# Mutating a nanobody against an arsenate reductase family protein

A proline sits at the start of a helix on the target, an arsenate reductase family protein from a Myxococcales bacterium. That helix, a second helix and the neighboring loops form the site our nanobody faces. Every structure and binding outcome described here is computed, and none is measured.

Target sequence: MITLYGIPNCGSVKKAKDWLKDKGIDFQEVNWKKRPITRSEMSRFVEVKGLDVILNRRGMTWRKLGLKDQNLSPGELLDQLLEHQGLMKRPVIDKGGALIVGYDADAYEDFF

Starting nanobody: EVQLVESGGGLVQAGGSLRLSCVASGITISTHLMAWYRQPPGNERDWVATIWGRRLQYADSVKGRFTVSRDNAKNTLYLQMNSLEPEDTATYYCWDWLNRIWGQGTLVTVSS

The predicted pose of the binder on its target:
């Protein structure tokens, strides 16, 4: 089972979906605006990839919330990520428990 | 009956060492984001250390002196505290981010 987590109207998500379709790879899509990432799913994403990989520190949501200056613990950062899922890098693709984050066609060739 | 139970606290002289344990029951913590916090007398609860998967992170005030670890077979989280200072005096709590569960705490008193 392959599951792609992301949002519509994101360039990286569109590229990832197109890449999968061009390769004939079936997948489920989760739009986290309609079905938010659960606490359990987020815990697993961070356990597998780490907060530095999952968290988008370059986005507008990161700046708007002012998180850089708050000296948050890892748990507090994870609480922010769960509450403001726009902080998450996208897409997150789950292939049988293994995760790949973001779009990178060369990395996809090795992952899939 | 989900519980976290801390132990190993006590009175120690400055420069000494203690190892704290946190035994989990009713849940398996092997993949969870787990943390140690401490509450000094008359103060708020402060983050000390986090473990999730193979990833460890520490508050600046304890780096190089404290080590967090986990024994999955015993479902137990540890905090090894070396080179203790009077400022380390606090009640120490373990915490499971996923389930939002605190232990009851174990008191560490560091005398000069």
């Amino acid at each position: 089972m392959i599951t792609l987590y992301g949002i519509p109207n994101c360039g990286s998500v569109k590229k990832a979906k197109d890449w999968l379709k061009d390769k004939g790879i079936d997948f489920q899509e989760v739009n986290w605006k309609k079905r938010p990432i659960t606490r359990s799913e987020m815990s697993r994403f961070v356990e597998v990839k780490g907060l530095d990989v999952i968290l988008n520190r370059r986005g507008m949501t990161w700046r708007k919330l002012g998180l850089k200056d708050q000296n948050l613990s890892p748990g507090e950062l994870l609480d922010q990520l769960l509450e403001h899922q726009g902080l998450m890098k996208r897409p997150v693709i789950d292939k049988g428990g293994a995760l790949i984050v973001g779009y990178d066609a060369d990395a996809y060739e090795d992952f899939f | 009956e989900v519980q976290l139970v801390e132990s190993g606290g006590g009175l120690v002289q400055a420069g000494g060492s203690l190892r704290l344990s946190c035994v989990a029951s009713g849940i398996t913590i092997s993949t969870h984001l787990m943390a140690w916090y401490r509450q000094p007398p008359g103060n708020e609860r402060d983050w000390v250390a986090t473990i999730w998967g193979r990833r460890l992170q520490y508050a600046d005030s304890v780096k190089g002196r404290f080590t967090v670890s986990r024994d999955n077979a015993k479902n137990t989280l540890y905090l090894q505290m070396n080179s203790l200072e009077p400022e380390d005096t606090a009640t120490y709590y373990c915490w499971d981010w996923l389930n939002r569960i605190w232990g009851q705490g174990t008191l560490v008193t560091v005398s000069s």

Residues are numbered sequentially along each chain, without an antibody numbering scheme. Mutations are always in the nanobody, and each variant is built from and compared with the running best.

In the starting model, the nanobody's framework Trp47 and CDR2 residues Thr50 and Gln57 meet that proline, the target's Pro74. CDR2 also reaches the target's Val46 and Glu47, while CDR3 lies by its Arg39 and Asp79.

## R55Y

Our model suggests that R55Y hinders recognition of the target. Arg55 in CDR2 donates a hydrogen bond to the backbone of target Glu47. Tyrosine finds no lasting contact, so the bond appears to be given up for nothing in return.

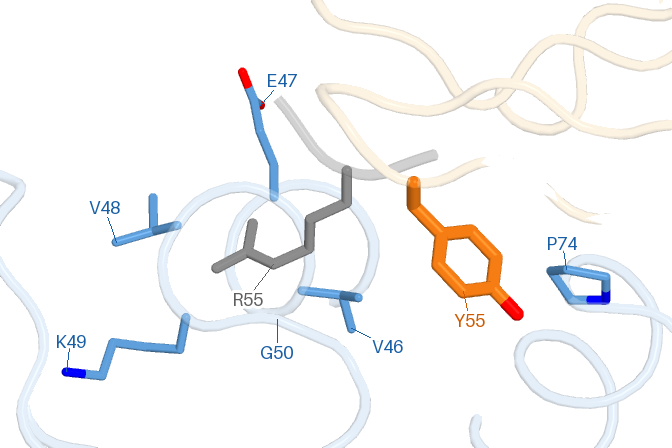
R55Y near target Glu47 to Gly50, with the old side chain in gray, the new one in orange and target residues in blue. In every panel, a dashed line is a polar contact in that particular model; the discussion ignores those that don't recur across predictions.

## T31N + W97Q + R100D

Looking at T31N + W97Q + R100D, the predicted verdict is strongly unfavorable. The variant cannot be placed reliably on the target. In CDR1, Thr31 originally rests against target Glu47. In CDR3, Arg100 sits near the like-charged target Arg39, and Trp97 lies among the target's Arg39, Ser43, Gly75, Leu78, Asp79 and Leu82, hydrogen bonding to Asp79 and the Gly75 backbone. Losing that broad ring is a plausible cause, though it is not isolated here.

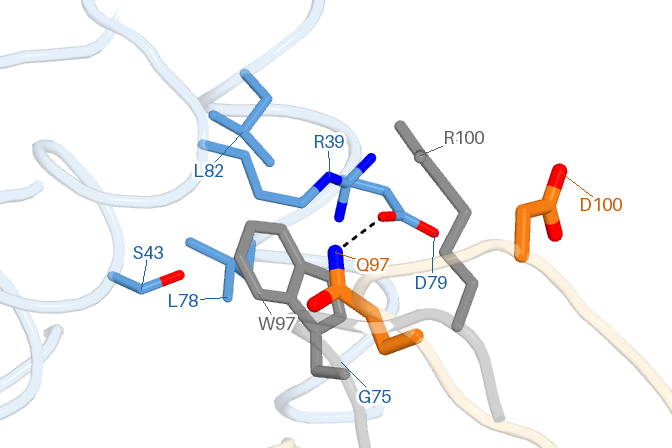
W97Q and R100D beside target Arg39, Gly75, Leu78 and Asp79.

## G53M + R100V

The G53M + R100V pair compromises predicted affinity. Met53 in CDR2 adds contact with target Glu47, and Val100 still touches target Arg39 without the charge repulsion. Both look helpful, so the contacts do not explain the decline.

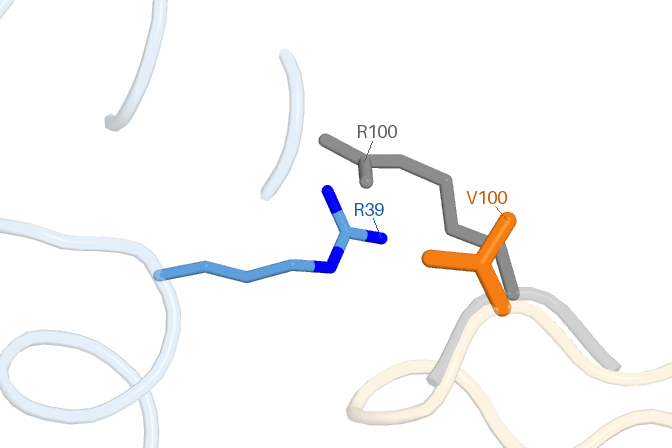
R100V beside target Arg39.

## G53K + Q57L + W97M

Here's the takeaway for G53K + Q57L + W97M: modelled binding deteriorates sharply. No dependable arrangement emerges. Methionine is hydrophobic but lacks the flat face of Trp97, which may matter. Gln57, next to target Pro74, and the previously uninvolved Gly53 also change, so the cause remains open.

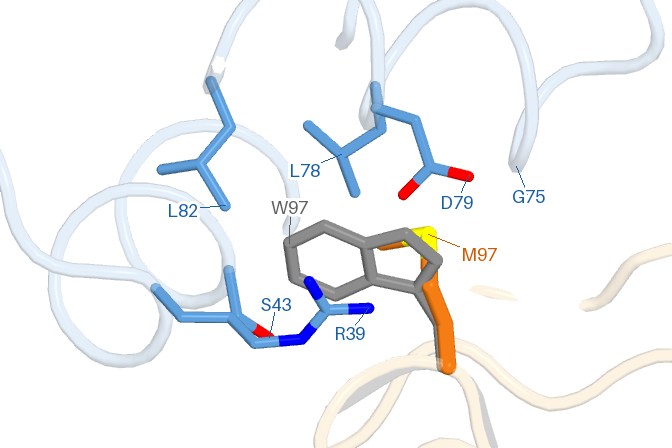
W97M laid onto the earlier design's pose, near target Arg39, Leu78 and Asp79.

## T31V + L33N + L98Q

Against the target, T31V + L33N + L98Q makes for a much worse predicted binder. Its placement is uncertain, although Trp97 is retained. Beforehand, Thr31 meets target Glu47, Leu33 in CDR1 grazes target Leu78, and Leu98 in CDR3 rests against target Arg39 and Ser40. We cannot tell which change matters.

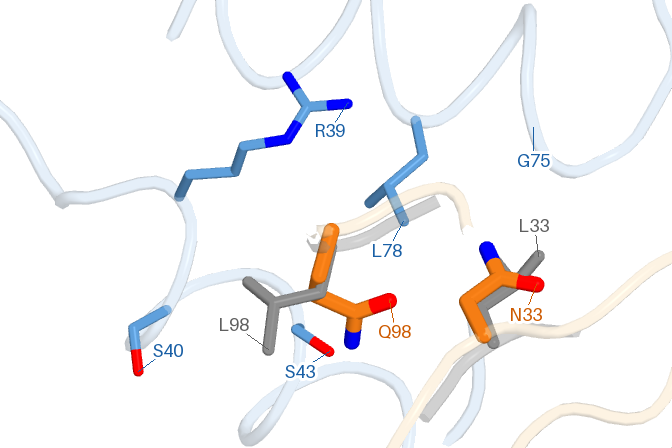
L98Q and L33N laid onto the earlier design's pose, near target Arg39, Ser40 and Leu78.

## T50D + R55S

Our model suggests that T50D + R55S weakens recognition. Ser55 loses the backbone hydrogen bond to target Glu47. Asp50 still meets target Pro74, but puts a charge against a nonpolar ring, and the nanobody's Trp47 loses contact with that proline. Either mutation could contribute.

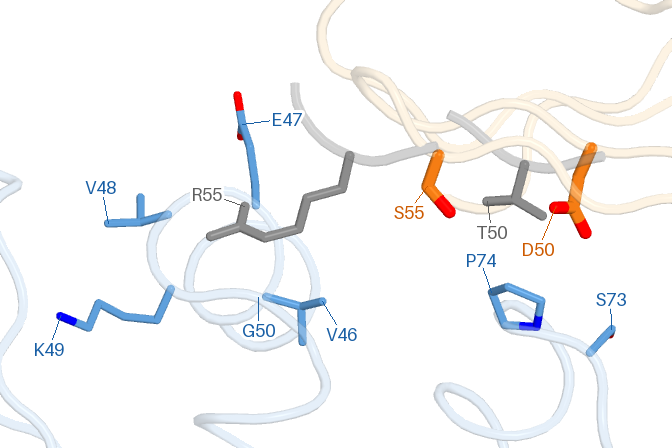
R55S and T50D with target Glu47 and Pro74.

## L33I + T50G + W52F

For L33I + T50G + W52F, the computed binding verdict is neutral. Ile33 gains packing against target Val46 and Leu78, while Gly50 lets go of target Pro74. In CDR2, Phe52 meets the target's Pro74 and Leu78, where Trp52 met its Val46 and Glu47. The nanobody's Trp97 also loses packing against target Gly75. Gains and losses seem to cancel, and the mutations are not kept.

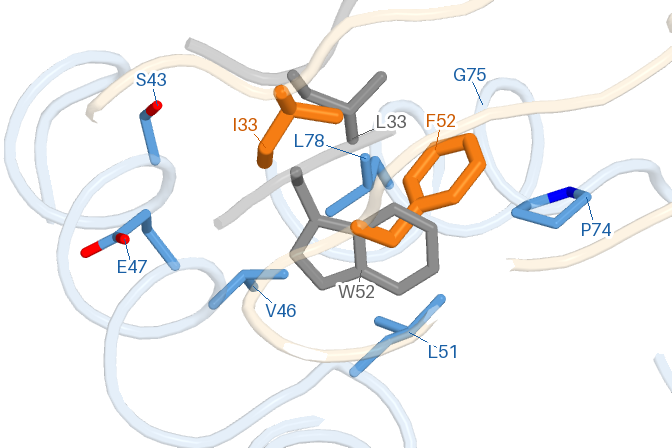
W52F and L33I among target Val46, Glu47, Pro74 and Leu78.

## T50I

The T50I mutation lowers predicted affinity. Both side chains touch target Pro74, so the contacts offer no clear reason. Extra hydrophobic bulk brings no benefit here, perhaps because space is limited.

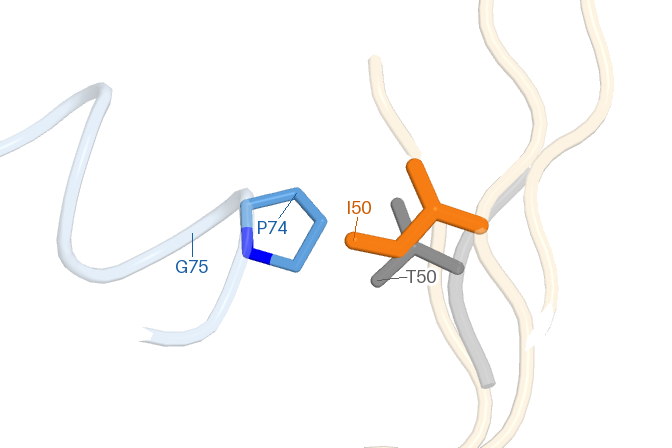
T50I beside target Pro74 and Gly75.

## W97Y

With W97Y, predicted binding deteriorates severely. The model no longer settles on a trustworthy complex, and this time the change at position 97 stands alone. Tyrosine is aromatic and can donate a hydrogen bond, but its smaller ring probably cannot reproduce tryptophan's fit by target Gly75 and Asp79.

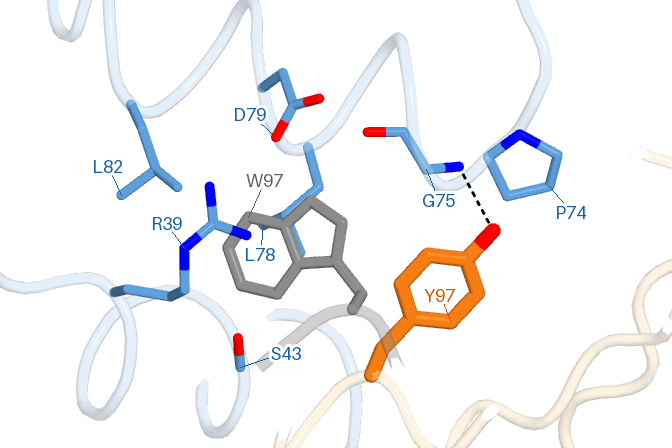
W97Y among target Arg39, Gly75, Leu78 and Asp79.

## W52Q + W97Q

W52Q + W97Q makes for a far poorer binder in the model. No convincing binding position remains. Two large rings give way to flexible polar side chains, one by target Val46 and Glu47 and the other by target Leu78 and Asp79. Lost packing is a likely cause, but the two effects cannot be separated.

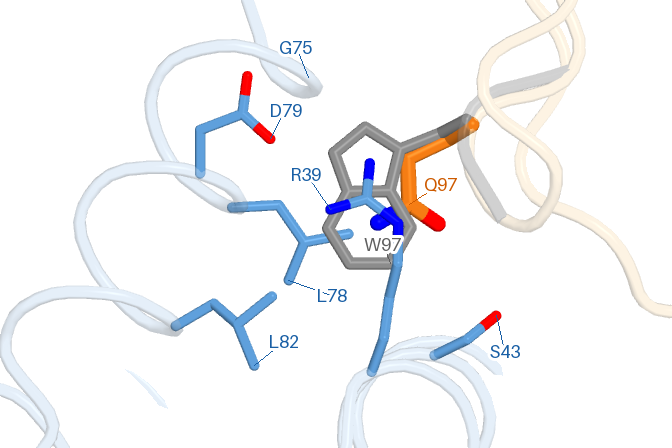
W97Q laid onto the earlier design's pose, near target Arg39, Leu78 and Asp79.

## R55W

Our model suggests that R55W hinders recognition. Tryptophan reaches target Gly50 but gives up arginine's hydrogen bond to the target Glu47 backbone. That limited packing apparently does not cover the loss.

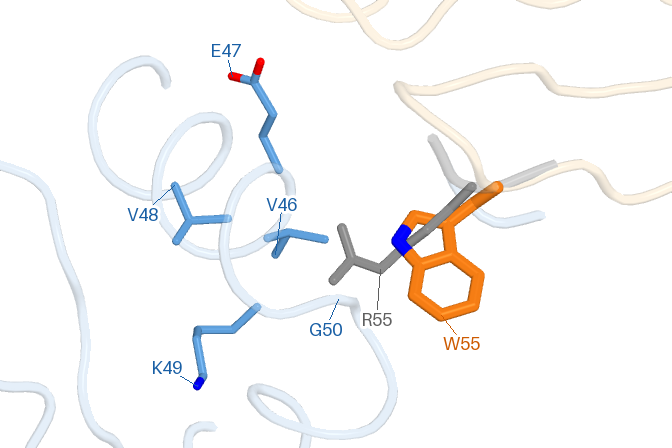
R55W beside target Glu47 to Gly50.

## G53K + R55F + Q57Y

Looking at G53K + R55F + Q57Y, the predicted verdict is favorable. This variant becomes the running best. Lys53 lies against target Glu47, a suitable charge pairing. Phe55 spreads over the target's Val48, Lys49 and Gly50. Tyr57 keeps contact with target Pro74 and adds both packing and a backbone hydrogen bond at target Leu51.

Unchanged nanobody residues gain hydrogen bonds too: Asp46 to target Asn71, Trp52 to target Glu47, and Arg54 to the target Val48 backbone. Leu98 and Arg100 lose their packing around target Arg39. A broader CDR2 grip may explain why Arg55 can now be replaced, but the credit belongs to the three mutations together.

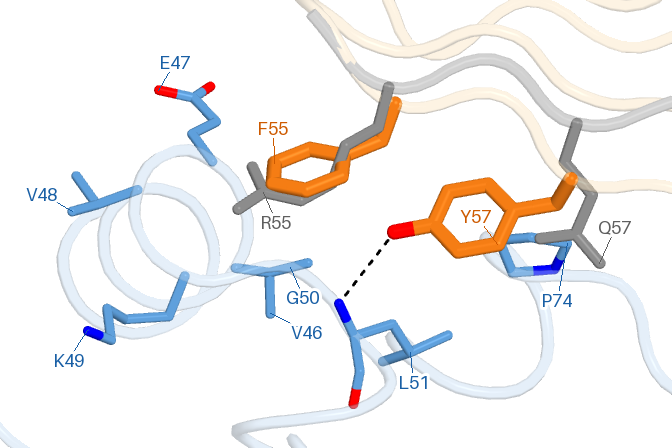
R55F and Q57Y along target Val48 to Leu51 and Pro74.

## R54E + Y57E

The R54E + Y57E pair severely compromises predicted affinity. The complex becomes poorly defined. Glutamate cannot donate the hydrogen bonds that Arg54 and Tyr57 make to the target backbone at Val48 and Leu51. Two new negative charges may also suit the region around target Glu47 and Asp52 poorly.

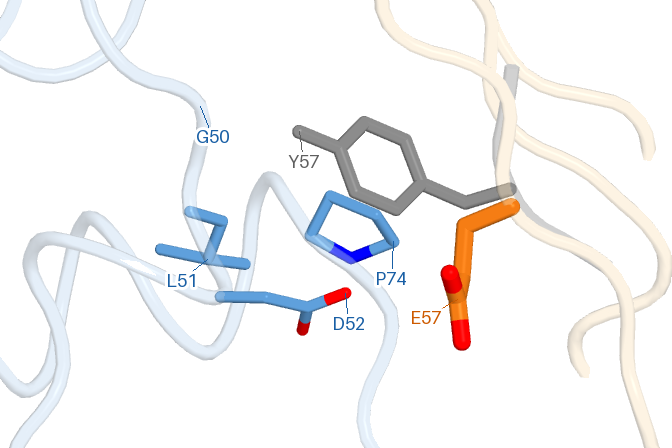
Y57E laid onto the earlier design's pose, near target Leu51, Asp52 and Pro74.

## K53H + L98Q

The takeaway for K53H + L98Q is that modelled binding holds steady. His53 only brushes target Glu47, and Gln98 is as marginal to target Arg39 as leucine now is. The hydrogen bond from nanobody Asp46 to target Asn71 disappears. Both positions seem tolerant, and the running best stays.

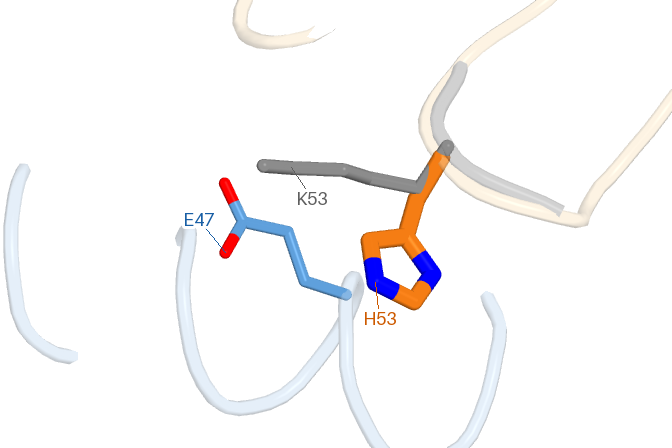
K53H beside target Glu47.

## L98F

Against the target, L98F makes for an essentially unchanged binder in the prediction. Phe98 hydrogen bonds to target Arg39, but through its own backbone, and the ring gains no steady packing. Leu98 is retained.

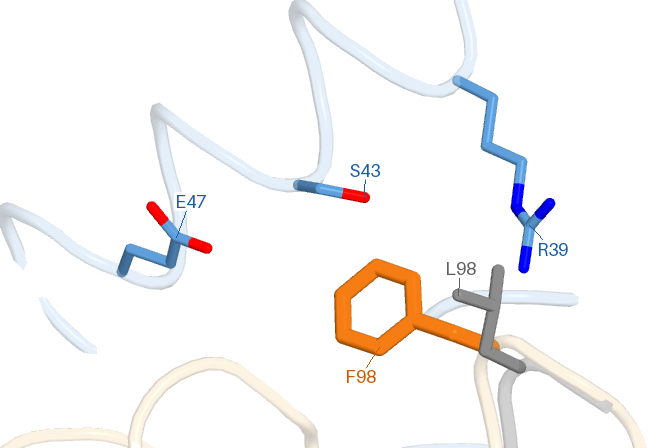
L98F near target Arg39, Ser43 and Glu47.

## Y57I + W97I + R100Y

Our model suggests that Y57I + W97I + R100Y greatly hinders recognition. The variant has no reliable position on the target. The isoleucines remove the rings and hydrogen bond donors of Tyr57, at target Leu51, and Trp97, at target Gly75 and Asp79. Tyr100 cannot keep the salt bridge that Arg100 makes with target Asp79 in the running best. All three losses could contribute.

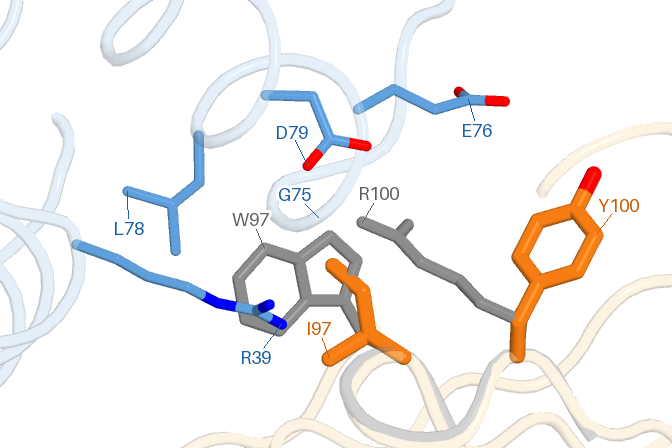
W97I and R100Y laid onto the earlier design's pose, near target Arg39, Gly75 and Asp79.

## H32G + L33D

For H32G + L33D, the computed verdict is favorable. Both CDR1 mutations enter the running best. Position 32 has no stable target contact before or after, and Asp33 merely grazes target Gly75, which leucine packed against.

Elsewhere, the nanobody's Trp47 gains the target's Asn71 and Leu72, and Trp52 trades target Ser43 for Pro74. Trp97 loses its packing against target Arg39 and its hydrogen bond to the target Gly75 backbone. The benefit is probably indirect, with a smaller, more flexible CDR1 letting the nanobody settle differently.

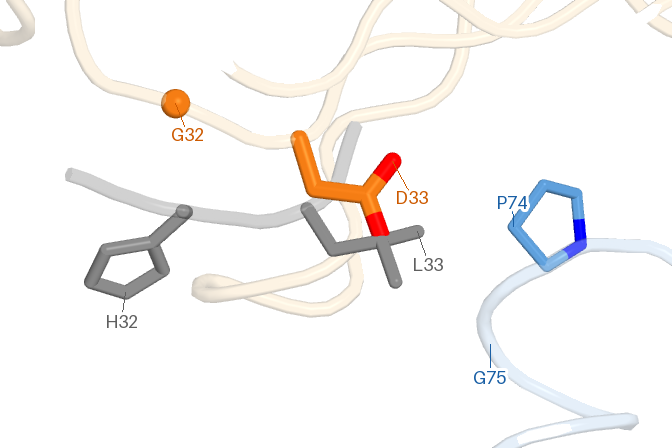
L33D and H32G near target Pro74 and Gly75.

## D33N

The D33N mutation boosts predicted affinity. It joins the running best. Asn33 still only skims target Gly75, but the nanobody's Trp97 gains packing against target Asp79. Removing a negative charge near the target's acidic Glu76 and Asp79 may help. Asn33 also appeared in a much worse variant earlier, so its value may depend on the accompanying residues.

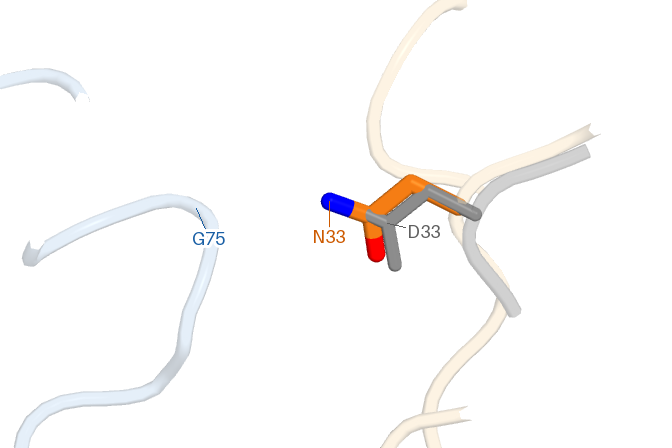
D33N beside target Gly75.

## W52R

Here's the takeaway for W52R: predicted binding deteriorates drastically. No credible complex is found. Trp52 spans the target's Val46, Glu47, Pro74 and Leu78 and hydrogen bonds to Glu47. Arginine could pair with that glutamate, but presumably cannot fill the largely nonpolar space between the helices as an aromatic ring does.

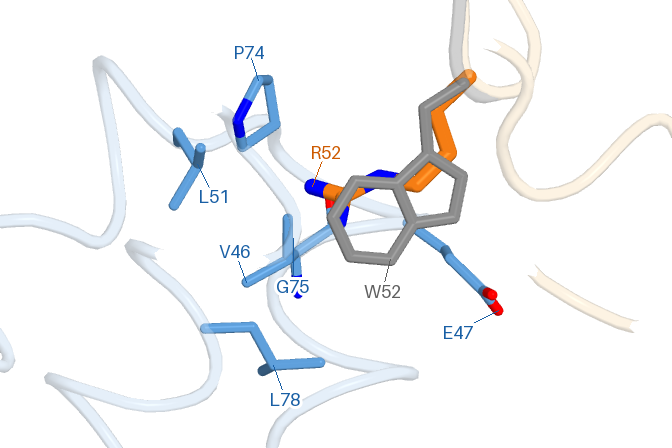
W52R laid onto the earlier design's pose, among target Val46, Glu47, Pro74 and Leu78.

## The resulting design

The best design overall carries H32G + L33N + G53K + R55F + Q57Y. It is predicted to bind far better than the starting nanobody, with a confidently modelled interface.

Final nanobody: EVQLVESGGGLVQAGGSLRLSCVASGITISTGNMAWYRQPPGNERDWVATIWKRFLYYADSVKGRFTVSRDNAKNTLYLQMNSLEPEDTATYYCWDWLNRIWGQGTLVTVSS

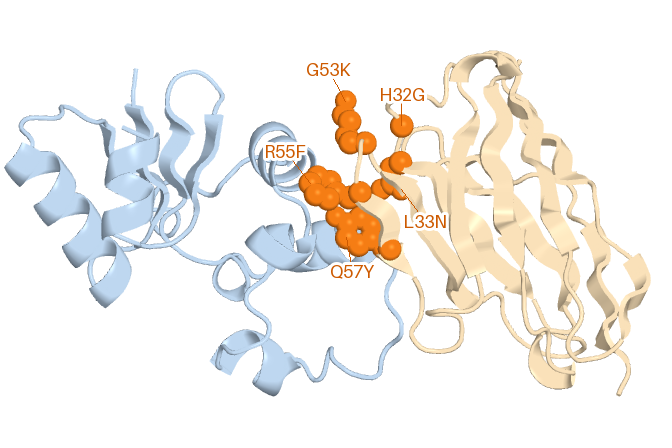
The whole final complex, with the target in pale blue, the nanobody in pale orange and side chains that differ from the start as orange spheres.

## What this target wants from a binder

The predictions favor aromatic side chains around the target's Pro74 helix. Nanobody Trp97 ends up against target Gly75, Glu76 and Asp79, and every variant replacing it fares far worse, even with tyrosine alone. Position 52 favors a ring between the helices: tryptophan, or phenylalanine in one neutral combination.

Along the target's Val48 to Leu51, the favored arrangement combines Phe55 for packing with Arg54 and Tyr57 as hydrogen bond donors to the backbone. The framework contributes too, with Trp47 covering target Asn71 to Pro74, and Tyr37 and Asp46 hydrogen bonding to target Ser73 and Asn71, respectively.

The models also favor a modest side chain such as threonine at nanobody position 50, and Gly32 paired with a neutral Asn33. Positions 53 and 98 allow some variation. The predictions argue against arginine at 52, acidic residues at 54 and 57 together, and replacing Arg55 without gaining compensating contacts.